Design review of a minibinder against a hemerythrin family protein

The starting design was a 63-residue minibinder with two helices, modelled against a helical face of a hemerythrin family protein from Syntrophales. All structures and binding changes described here were predicted by computation, and none was observed in an experiment.

Target sequence: MAGIPHLQWSQSLSVRVDGIDAQHKKLFEITNHLIDVFEAGSGDFLTVISELVEYTTVHFHDEQMVMMNAKFPGLAPHTAEHDKFIAKVEEFLQAYGEGRSDTGSTMVVFLKDWLFAHTSGLDMEYAQFLAKNSAKTKAF

Starting binder sequence: EEEFLEALKELFRRLRERMGKDNEAELIEILREVFRIMSKWMKDYFKKEKKKRRRRRRRRRRQ

Here is the predicted structure of the unmutated complex.
């Protein structure tokens, strides 16, 4: 049986903000590491989850700052999607801690799918806004 | 902003120190609590920042 496929970053995912692109690449790396430790049955699973949670929080903060600084009108609905992600991960962690079967695999697939869909979809909205408004400020 | 990021790093440093020593259920609950705290901090930070920027715009319009 094929395992959970890894995320692959490509130039088509660039939001044309170097700092954010670097963070997206790092999130892909952490998520792929999570997939690997999950499929190996490694005791490192919670450690890698903690790395993902920490980095995601940093990333969401920085991404929202980019949108706020650019006066992107879609900041509020974009922030709401970040909040939904956080709430969903919290739900998965609760279910995982209660010993519900298959919650680990469901969580990993959700994280992988969400991250790709978010970077390829919603993030492009602010990327296009920045490009049209010729924002010169490098977002960190 | 820097205070927020430093507090975040410290919370995760403390969490990781416990990962080799506590049972899994306890660590999961701590992780959930840390995540909830960080989410609240971030919401509060951006709420304050938005209000601060709105106040500066109103002052300039009145002058």
């Amino acid at each position: 049986m094929a395992g959970i496929p890894h995320l692959q970053w490509s130039q088509s995912l660039s939001v044309r903000v170097d700092g954010i692109d670097a963070q997206h690449k790092k999130l892909f790396e952490i998520t792929n590491h999570l997939i690997d430790v999950f499929e190996a049955g490694s005791g490192d699973f919670l450690t890698v989850i903690s790395e993902l949670v920490e980095y995601t929080t940093v990333h969401f903060h920085d991404e929202q700052m980019v949108m706020m600084n650019a006066k992107f009108p879609g900041l509020a609905p974009h922030t709401a999607e970040h909040d939904k992600f956080i709430a969903k991960v919290e739900e998965f962690l609760q279910a995982y801690g209660e010993g519900r079967s298959d919650t680990g695999s469901t969580m990993v697939v959700f994280l992988k799918d969400w991250l790709f869909a978010h970077t390829s979809g919603l993030d492009m909205e602010y990327a296009q806004f920045l490009a049209k408004n010729s924002a010169k400020t490098k977002a960190f | 902003e820097e205070e927020f990021l430093e507090a975040l790093k410290e919370l995760f440093r403390r969490l990781r120190e416990r990962m080799g020593k506590d049972n899994e259920a306890e660590l999961i609950e701590i992780l959930r609590e840390v995540f909830r705290i960080m989410s609240k901090w971030m919401k509060d930070y951006f709420k304050k920042e938005k209000k601060k920027r709105r106040r500066r715009r109103r002052r300039r319009r009145r002058q």

The binder's long second helix supplied most of the interface. Its Ile28, Leu31 and Phe35 covered a largely hydrophobic target patch that included Leu46, Val53, Ile86, Val89 and Leu93. Farther along, binder Met42, Tyr45 and Phe46 lay over the target's Phe60, His61, Gln64, Met65 and Met68. From the first helix, binder Phe12 and Arg16 reached target Ser50 and Glu54.

The first variant, p.Phe35Leu in the second helix, was predicted to bind better. Leucine kept the ring's contacts with target Val53, Ile86 and Val89 and added Glu90, while binder Arg32 exchanged a hydrogen bond to that glutamate's backbone for a salt bridge. A smaller aliphatic side chain may have fitted this patch more comfortably. The variant became the running best.

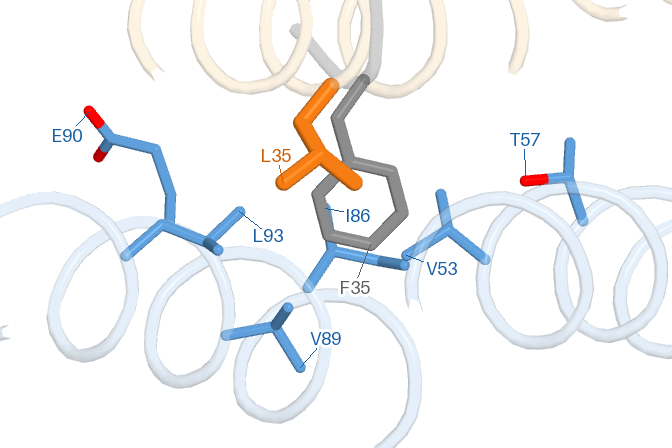
The p.Phe35Leu site with target Val53, Ile86, Val89 and Glu90, showing the old side chain in gray, the new one in orange and target residues in blue. The close-ups each come from a single predicted structure, whose polar contacts are dashed; the discussion ignores those that don't recur across predictions.

The combination p.Leu8Arg + p.Leu35Ala + p.Phe46Met was predicted to be very harmful. The binder could not be placed reliably, so its new contacts were unknown. The replacements put a charge where first-helix Leu8 had met target Thr57, shortened the side chain in the hydrophobic patch and removed a ring beside target His61 and Met65. Any of these could have contributed, and none was kept.

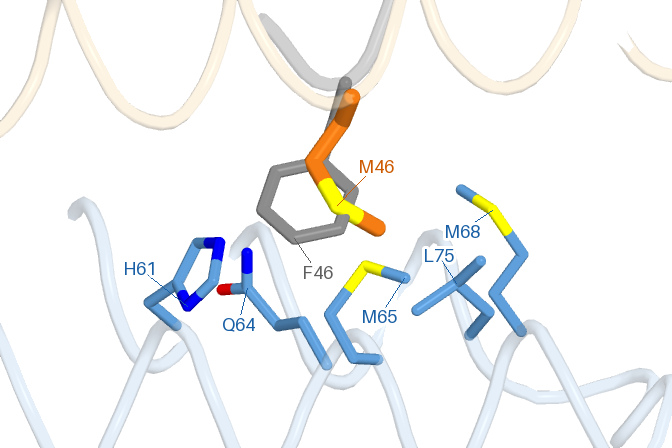
The p.Phe46Met site with target His61, Gln64, Met65 and Met68.

Pairing p.Leu8Val + p.Leu35Ala was predicted to be harmless, with no real gain. Binder Val8 still met target Thr57, but Ala35 only grazed target Ile86. The binder shifted, bringing its Leu27 against target Ile49 and Ser50, which perhaps made up for the lost packing. Alanine alone therefore seemed unlikely to explain the preceding result. The running best stayed as it was.

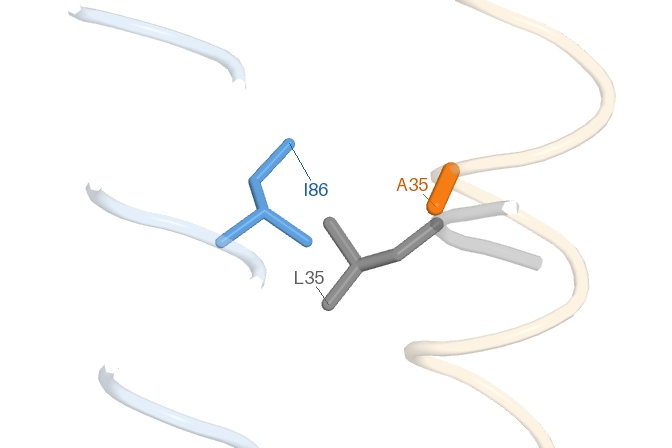
The p.Leu35Ala site with target Ile86, the old binder superimposed on the new pose.

With p.Leu27Val + p.Phe46Leu, both in the second helix, the design was predicted to bind better. Binder Val27 met target Leu46, where its predecessor had made no lasting contact. In a shifted pose, binder position 46 left the surface around target His61 and Met65 for Ala76, Thr79 and Ala80, and binder Met38 gained target Phe60 and His61. Smaller side chains may have let the helix settle differently, though neither replacement was tested alone. Both entered the running best.

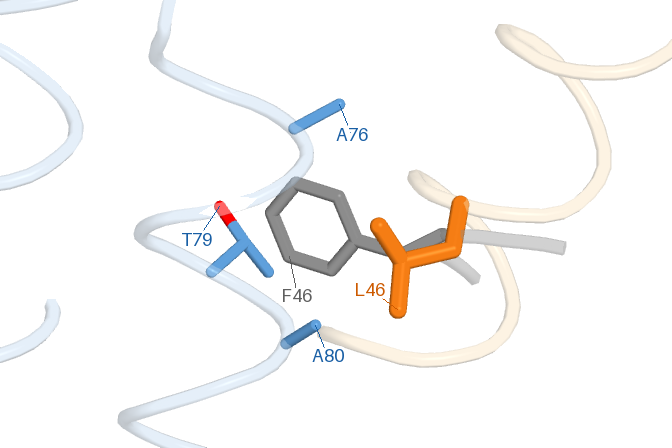
The p.Phe46Leu site with target Ala76, Thr79 and Ala80, the old binder superimposed on the new pose.

Next, p.Glu24Gln + p.Leu31Glu + p.Arg36Phe was predicted to bind far worse and was dropped. The binder took a different pose, in which its Glu31 touched target Leu46 instead of Ser50, Val53 and Leu93. Binder position 24 lost target Leu46, and position 36 lost a salt bridge to target Glu90. The cost of burying a carboxylate against hydrophobic residues was a plausible cause, but the other losses could also have mattered.

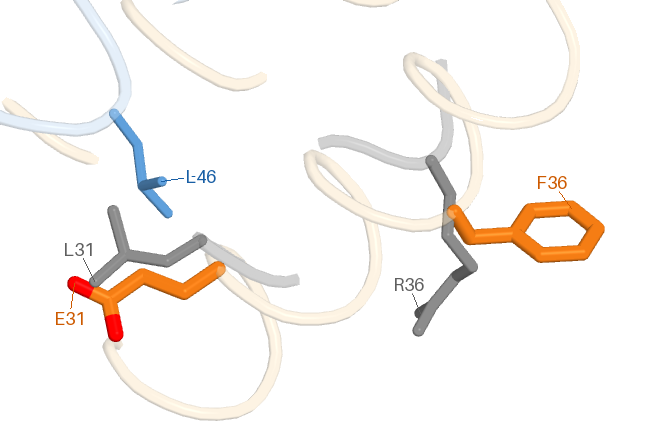
The p.Leu31Glu and p.Arg36Phe sites with target Leu46, the old binder superimposed on the new pose.

The variant p.Leu5Glu + p.Val34Ile + p.Trp41Glu was predicted to be neutral, leaving the running best in place. Binder Leu5 had touched target His61, and binder Trp41 had covered target His61, Gln64 and Met65, but neither glutamate held a contact. Binder Ile34, like the valine, only brushed target Val53 and Thr57. The lost packing was apparently dispensable, or offset by gains such as binder Leu15 against target Ser50.

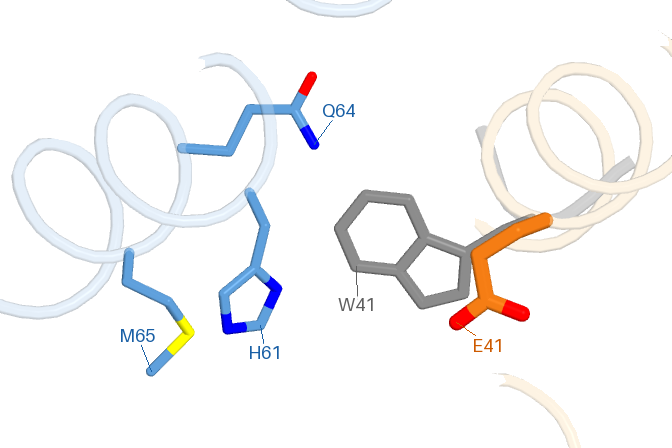
The p.Trp41Glu site with target His61, Gln64 and Met65.

On its own, p.Ile30Val was predicted to be harmful and was not kept. Neither side chain at this second-helix position steadily touched the target. Elsewhere some contacts formed and others went, including a hydrogen bond from binder Ser39 to target Asp83, but they did not clearly explain the result.

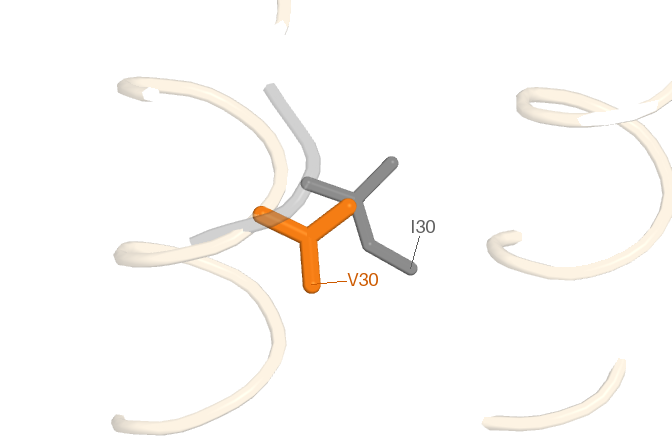
The p.Ile30Val site, with no target residue near enough to be drawn.

A design carrying p.Phe12Asn + p.Trp41Tyr was predicted to bind worse than the running best. Binder Asn12 still lay against target Glu54, while binder Tyr41 kept target His61 but lost Gln64 and Met65. Asparagine offers less nonpolar surface than phenylalanine and suits helices less well, so the cost could have arisen at either site. Both replacements were discarded.

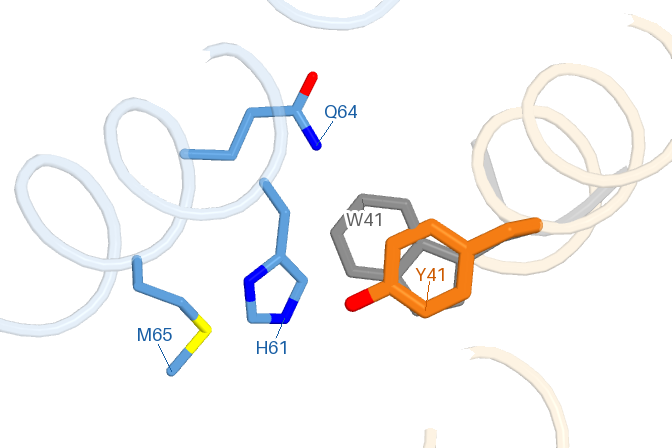
The p.Trp41Tyr site with target His61, Gln64 and Met65.

Tested alone, p.Trp41Glu was predicted to be harmless, though it was not adopted. The ring's contacts with target His61, Gln64 and Met65 again disappeared, and binder Met42 gained target Ile86. That the tryptophan could be spared cast suspicion on p.Phe12Asn in the preceding variant, without proving it responsible.

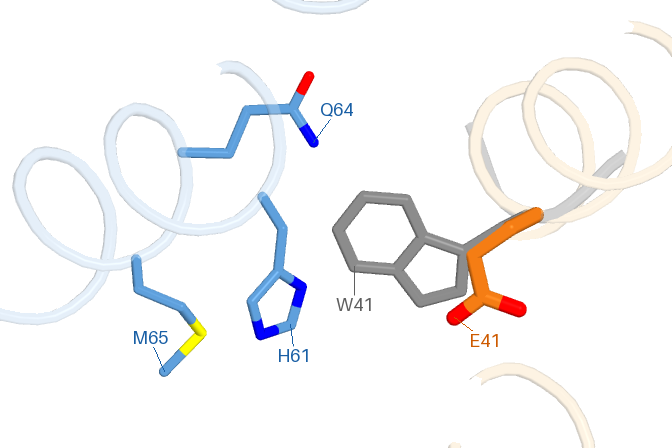
The single replacement p.Trp41Glu beside target His61, Gln64 and Met65.

The pair p.Met42Leu + p.Arg53Ile was predicted to leave binding about the same. Binder position 42 kept target Phe60 and traded Thr79, His82 and Asp83 for His61. Binder Ile53 rested on target Met68, whereas the arginine had only skimmed target Pro73 and Ala76. Binder Met38 lost target Phe60 and His61, so gains and losses may have cancelled. The running best was unchanged.

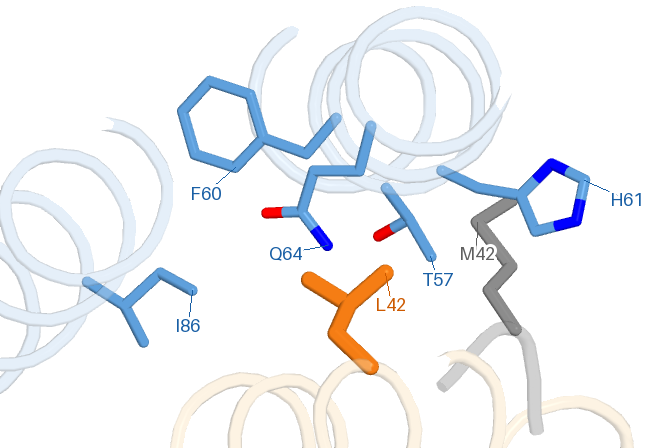
The p.Met42Leu site with target Thr57, Phe60, His61, Gln64 and Ile86, the old binder superimposed on the new pose.

Together, p.Glu10Arg + p.Met19Leu + p.Met42Leu were predicted to be helpful, and all three joined the running best. In the binder's loop, Leu19 kept target Thr47 and added Ser50. Binder Leu42 again lay on target Phe60 and His61, and first-helix position 10 had no stable target contact before or after. Since p.Met42Leu had been part of a neutral pair, the gain may have involved fuller loop packing or the charge reversal, but no replacement could be credited individually.

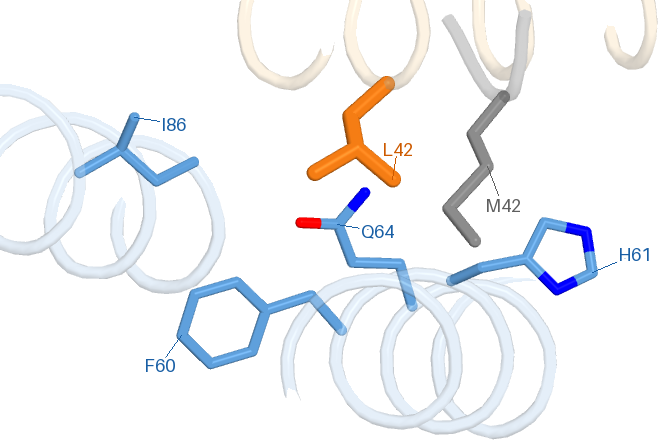
The p.Met42Leu site with target Phe60, His61, Gln64 and Ile86, the old binder superimposed on the new pose.

Midway along the second helix, p.Ser39Arg was predicted to be harmful. The serine had scarcely reached target Asp83 and Ile86, whereas arginine formed a salt bridge with Asp83 and lay against Ile86 and Ala87. However, binder Leu42 lost target Phe60 and His61, and binder Trp41 lost target Thr57. The long side chain probably disturbed neighbouring packing by more than its salt bridge repaid, and serine was retained.

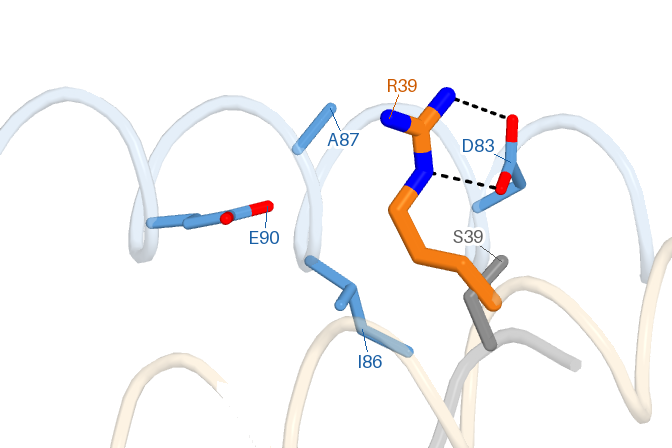
The p.Ser39Arg site with target Asp83, Ile86, Ala87 and Glu90.

With p.Leu35Ile + p.Leu42Val + p.Glu49Gln, the design was predicted to bind much worse. Binder Ile35 touched the same residues as leucine had, but Val42 moved from target Phe60 and His61 to Thr79 and Asp83, and binder position 49 lost target Met65 and Met68. Isoleucine and valine branch near the backbone and favor helices less than leucine, which may have added to the cost. None was carried forward.

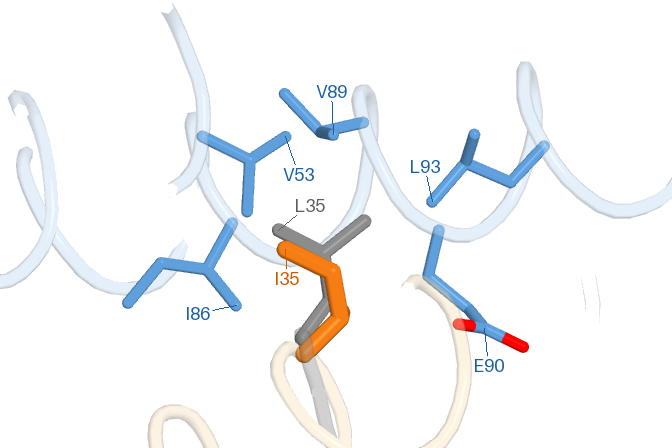
The p.Leu35Ile site with target Val53, Ile86, Val89, Glu90 and Leu93.

The replacements p.Trp41Leu + p.Tyr45Trp were predicted to be harmful and were set aside. Binder position 41 lost target Thr57 and His61, while Trp45 kept target His61 but not Met65. Because binder Trp41 had been dispensable in an earlier design, the bulkier ring at position 45 was the likelier cause, although it was not isolated.

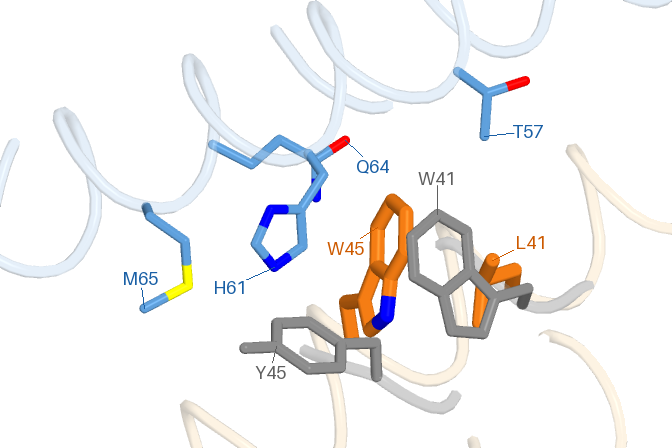
The p.Trp41Leu and p.Tyr45Trp sites with target Thr57, His61, Gln64 and Met65.

Near the start of the second helix, p.Ala25Gly was predicted to be harmless. Neither residue made a sustained target contact, which probably explained the tolerance. Binder Arg53 gained a hydrogen bond to the backbone of target Met68, and binder Leu19 lost target Ser50. The running best kept its alanine.

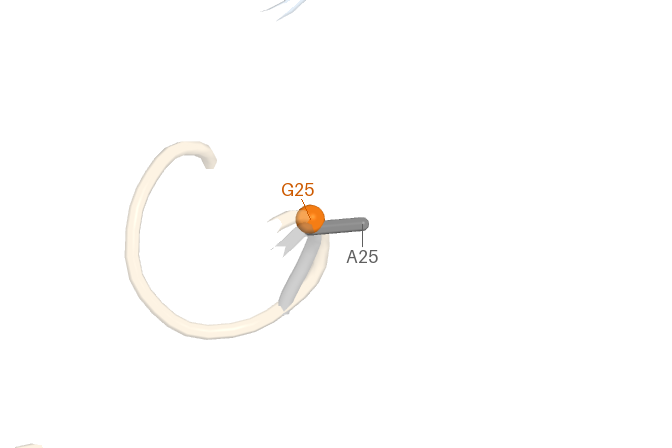
The p.Ala25Gly site, with no target residue near enough to be drawn.

The variant p.Val27Gln + p.Met38Phe + p.Glu49Met was predicted to be strongly harmful and was rejected. Binder Gln27 barely reached target Leu46, against which valine had packed, and binder position 49 moved from target Met65 and Met68 to Leu75. Binder Phe38 kept target Thr57 and Ile86 and added Phe60, which binder Leu42 lost. The ring may have displaced its neighbour, while polar glutamine may have been a poor partner for the target's leucine.

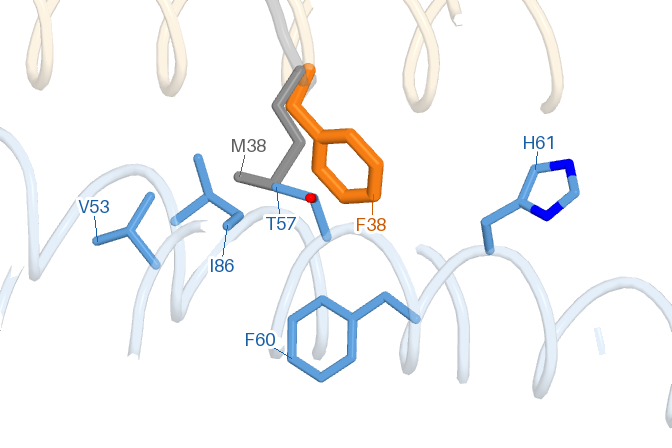
The p.Met38Phe site with target Val53, Thr57, Phe60, His61 and Ile86.

Combining p.Phe12Arg + p.Leu35Gln + p.Glu49Ile gave a design predicted to bind far worse, and it was not kept. No dependable pose emerged from which to read new contacts. The original side chains had met target Glu54, the hydrophobic patch, and target Met65 and Met68, respectively. A polar amide facing target Val53, Ile86 and Val89 was a reasonable suspect, but its effect could not be separated from the others.

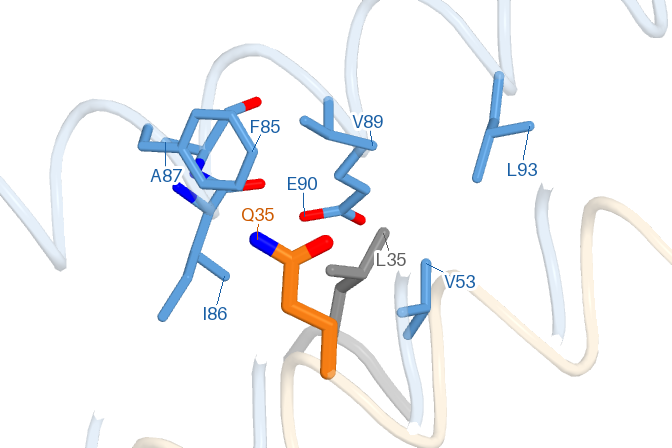
The p.Leu35Gln site with target Val53, Ile86, Val89 and Leu93, the variant superimposed on the earlier design's pose.

The best design overall carried p.Glu10Arg + p.Met19Leu + p.Leu27Val + p.Phe35Leu + p.Met42Leu + p.Phe46Leu. It was predicted to bind far better than the start, and its interface was modelled with confidence.

Final binder sequence: EEEFLEALKRLFRRLRERLGKDNEAEVIEILREVLRIMSKWLKDYLKKEKKKRRRRRRRRRRQ

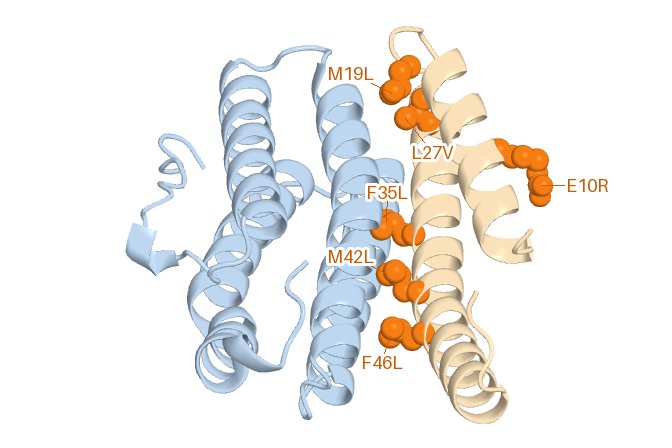
The whole final complex, with the target in pale blue, the binder in pale orange and side chains that differ from the start as orange spheres.

The predictions favored a helix presenting aliphatic side chains to the target's Leu46, Val53, Ile86, Val89 and Leu93, supplied by binder Val27, Ile28, Leu31 and Leu35. Leucine in place of phenylalanine at position 35 was the only gain traced to a single replacement. Farther along, they favored moderately sized hydrophobic residues, with binder Met38 on target Thr57 and Ile86, binder Leu42 on target Phe60 and His61, and binder Leu46 finally on target Gln64, Met68 and Thr79. Binder Tyr45 and Glu49 covered target Met65, and in the loop binder Leu19 covered target Thr47 and Ser50. Basic residues bordered this packing, with salt bridges from binder Arg16 to target Glu54, binder Arg32 and Arg36 to target Glu90, and binder Lys43 to target Asp83.

On the binder, the predictions tolerated glutamate at position 41 and glycine at 25, but disfavored arginine at 39 and valine at 30. With less certainty, because the replacements came in groups, they also argued against polar residues at 27, 31 and 35, larger rings at 38 and 45, valine at 42, and giving up Phe12.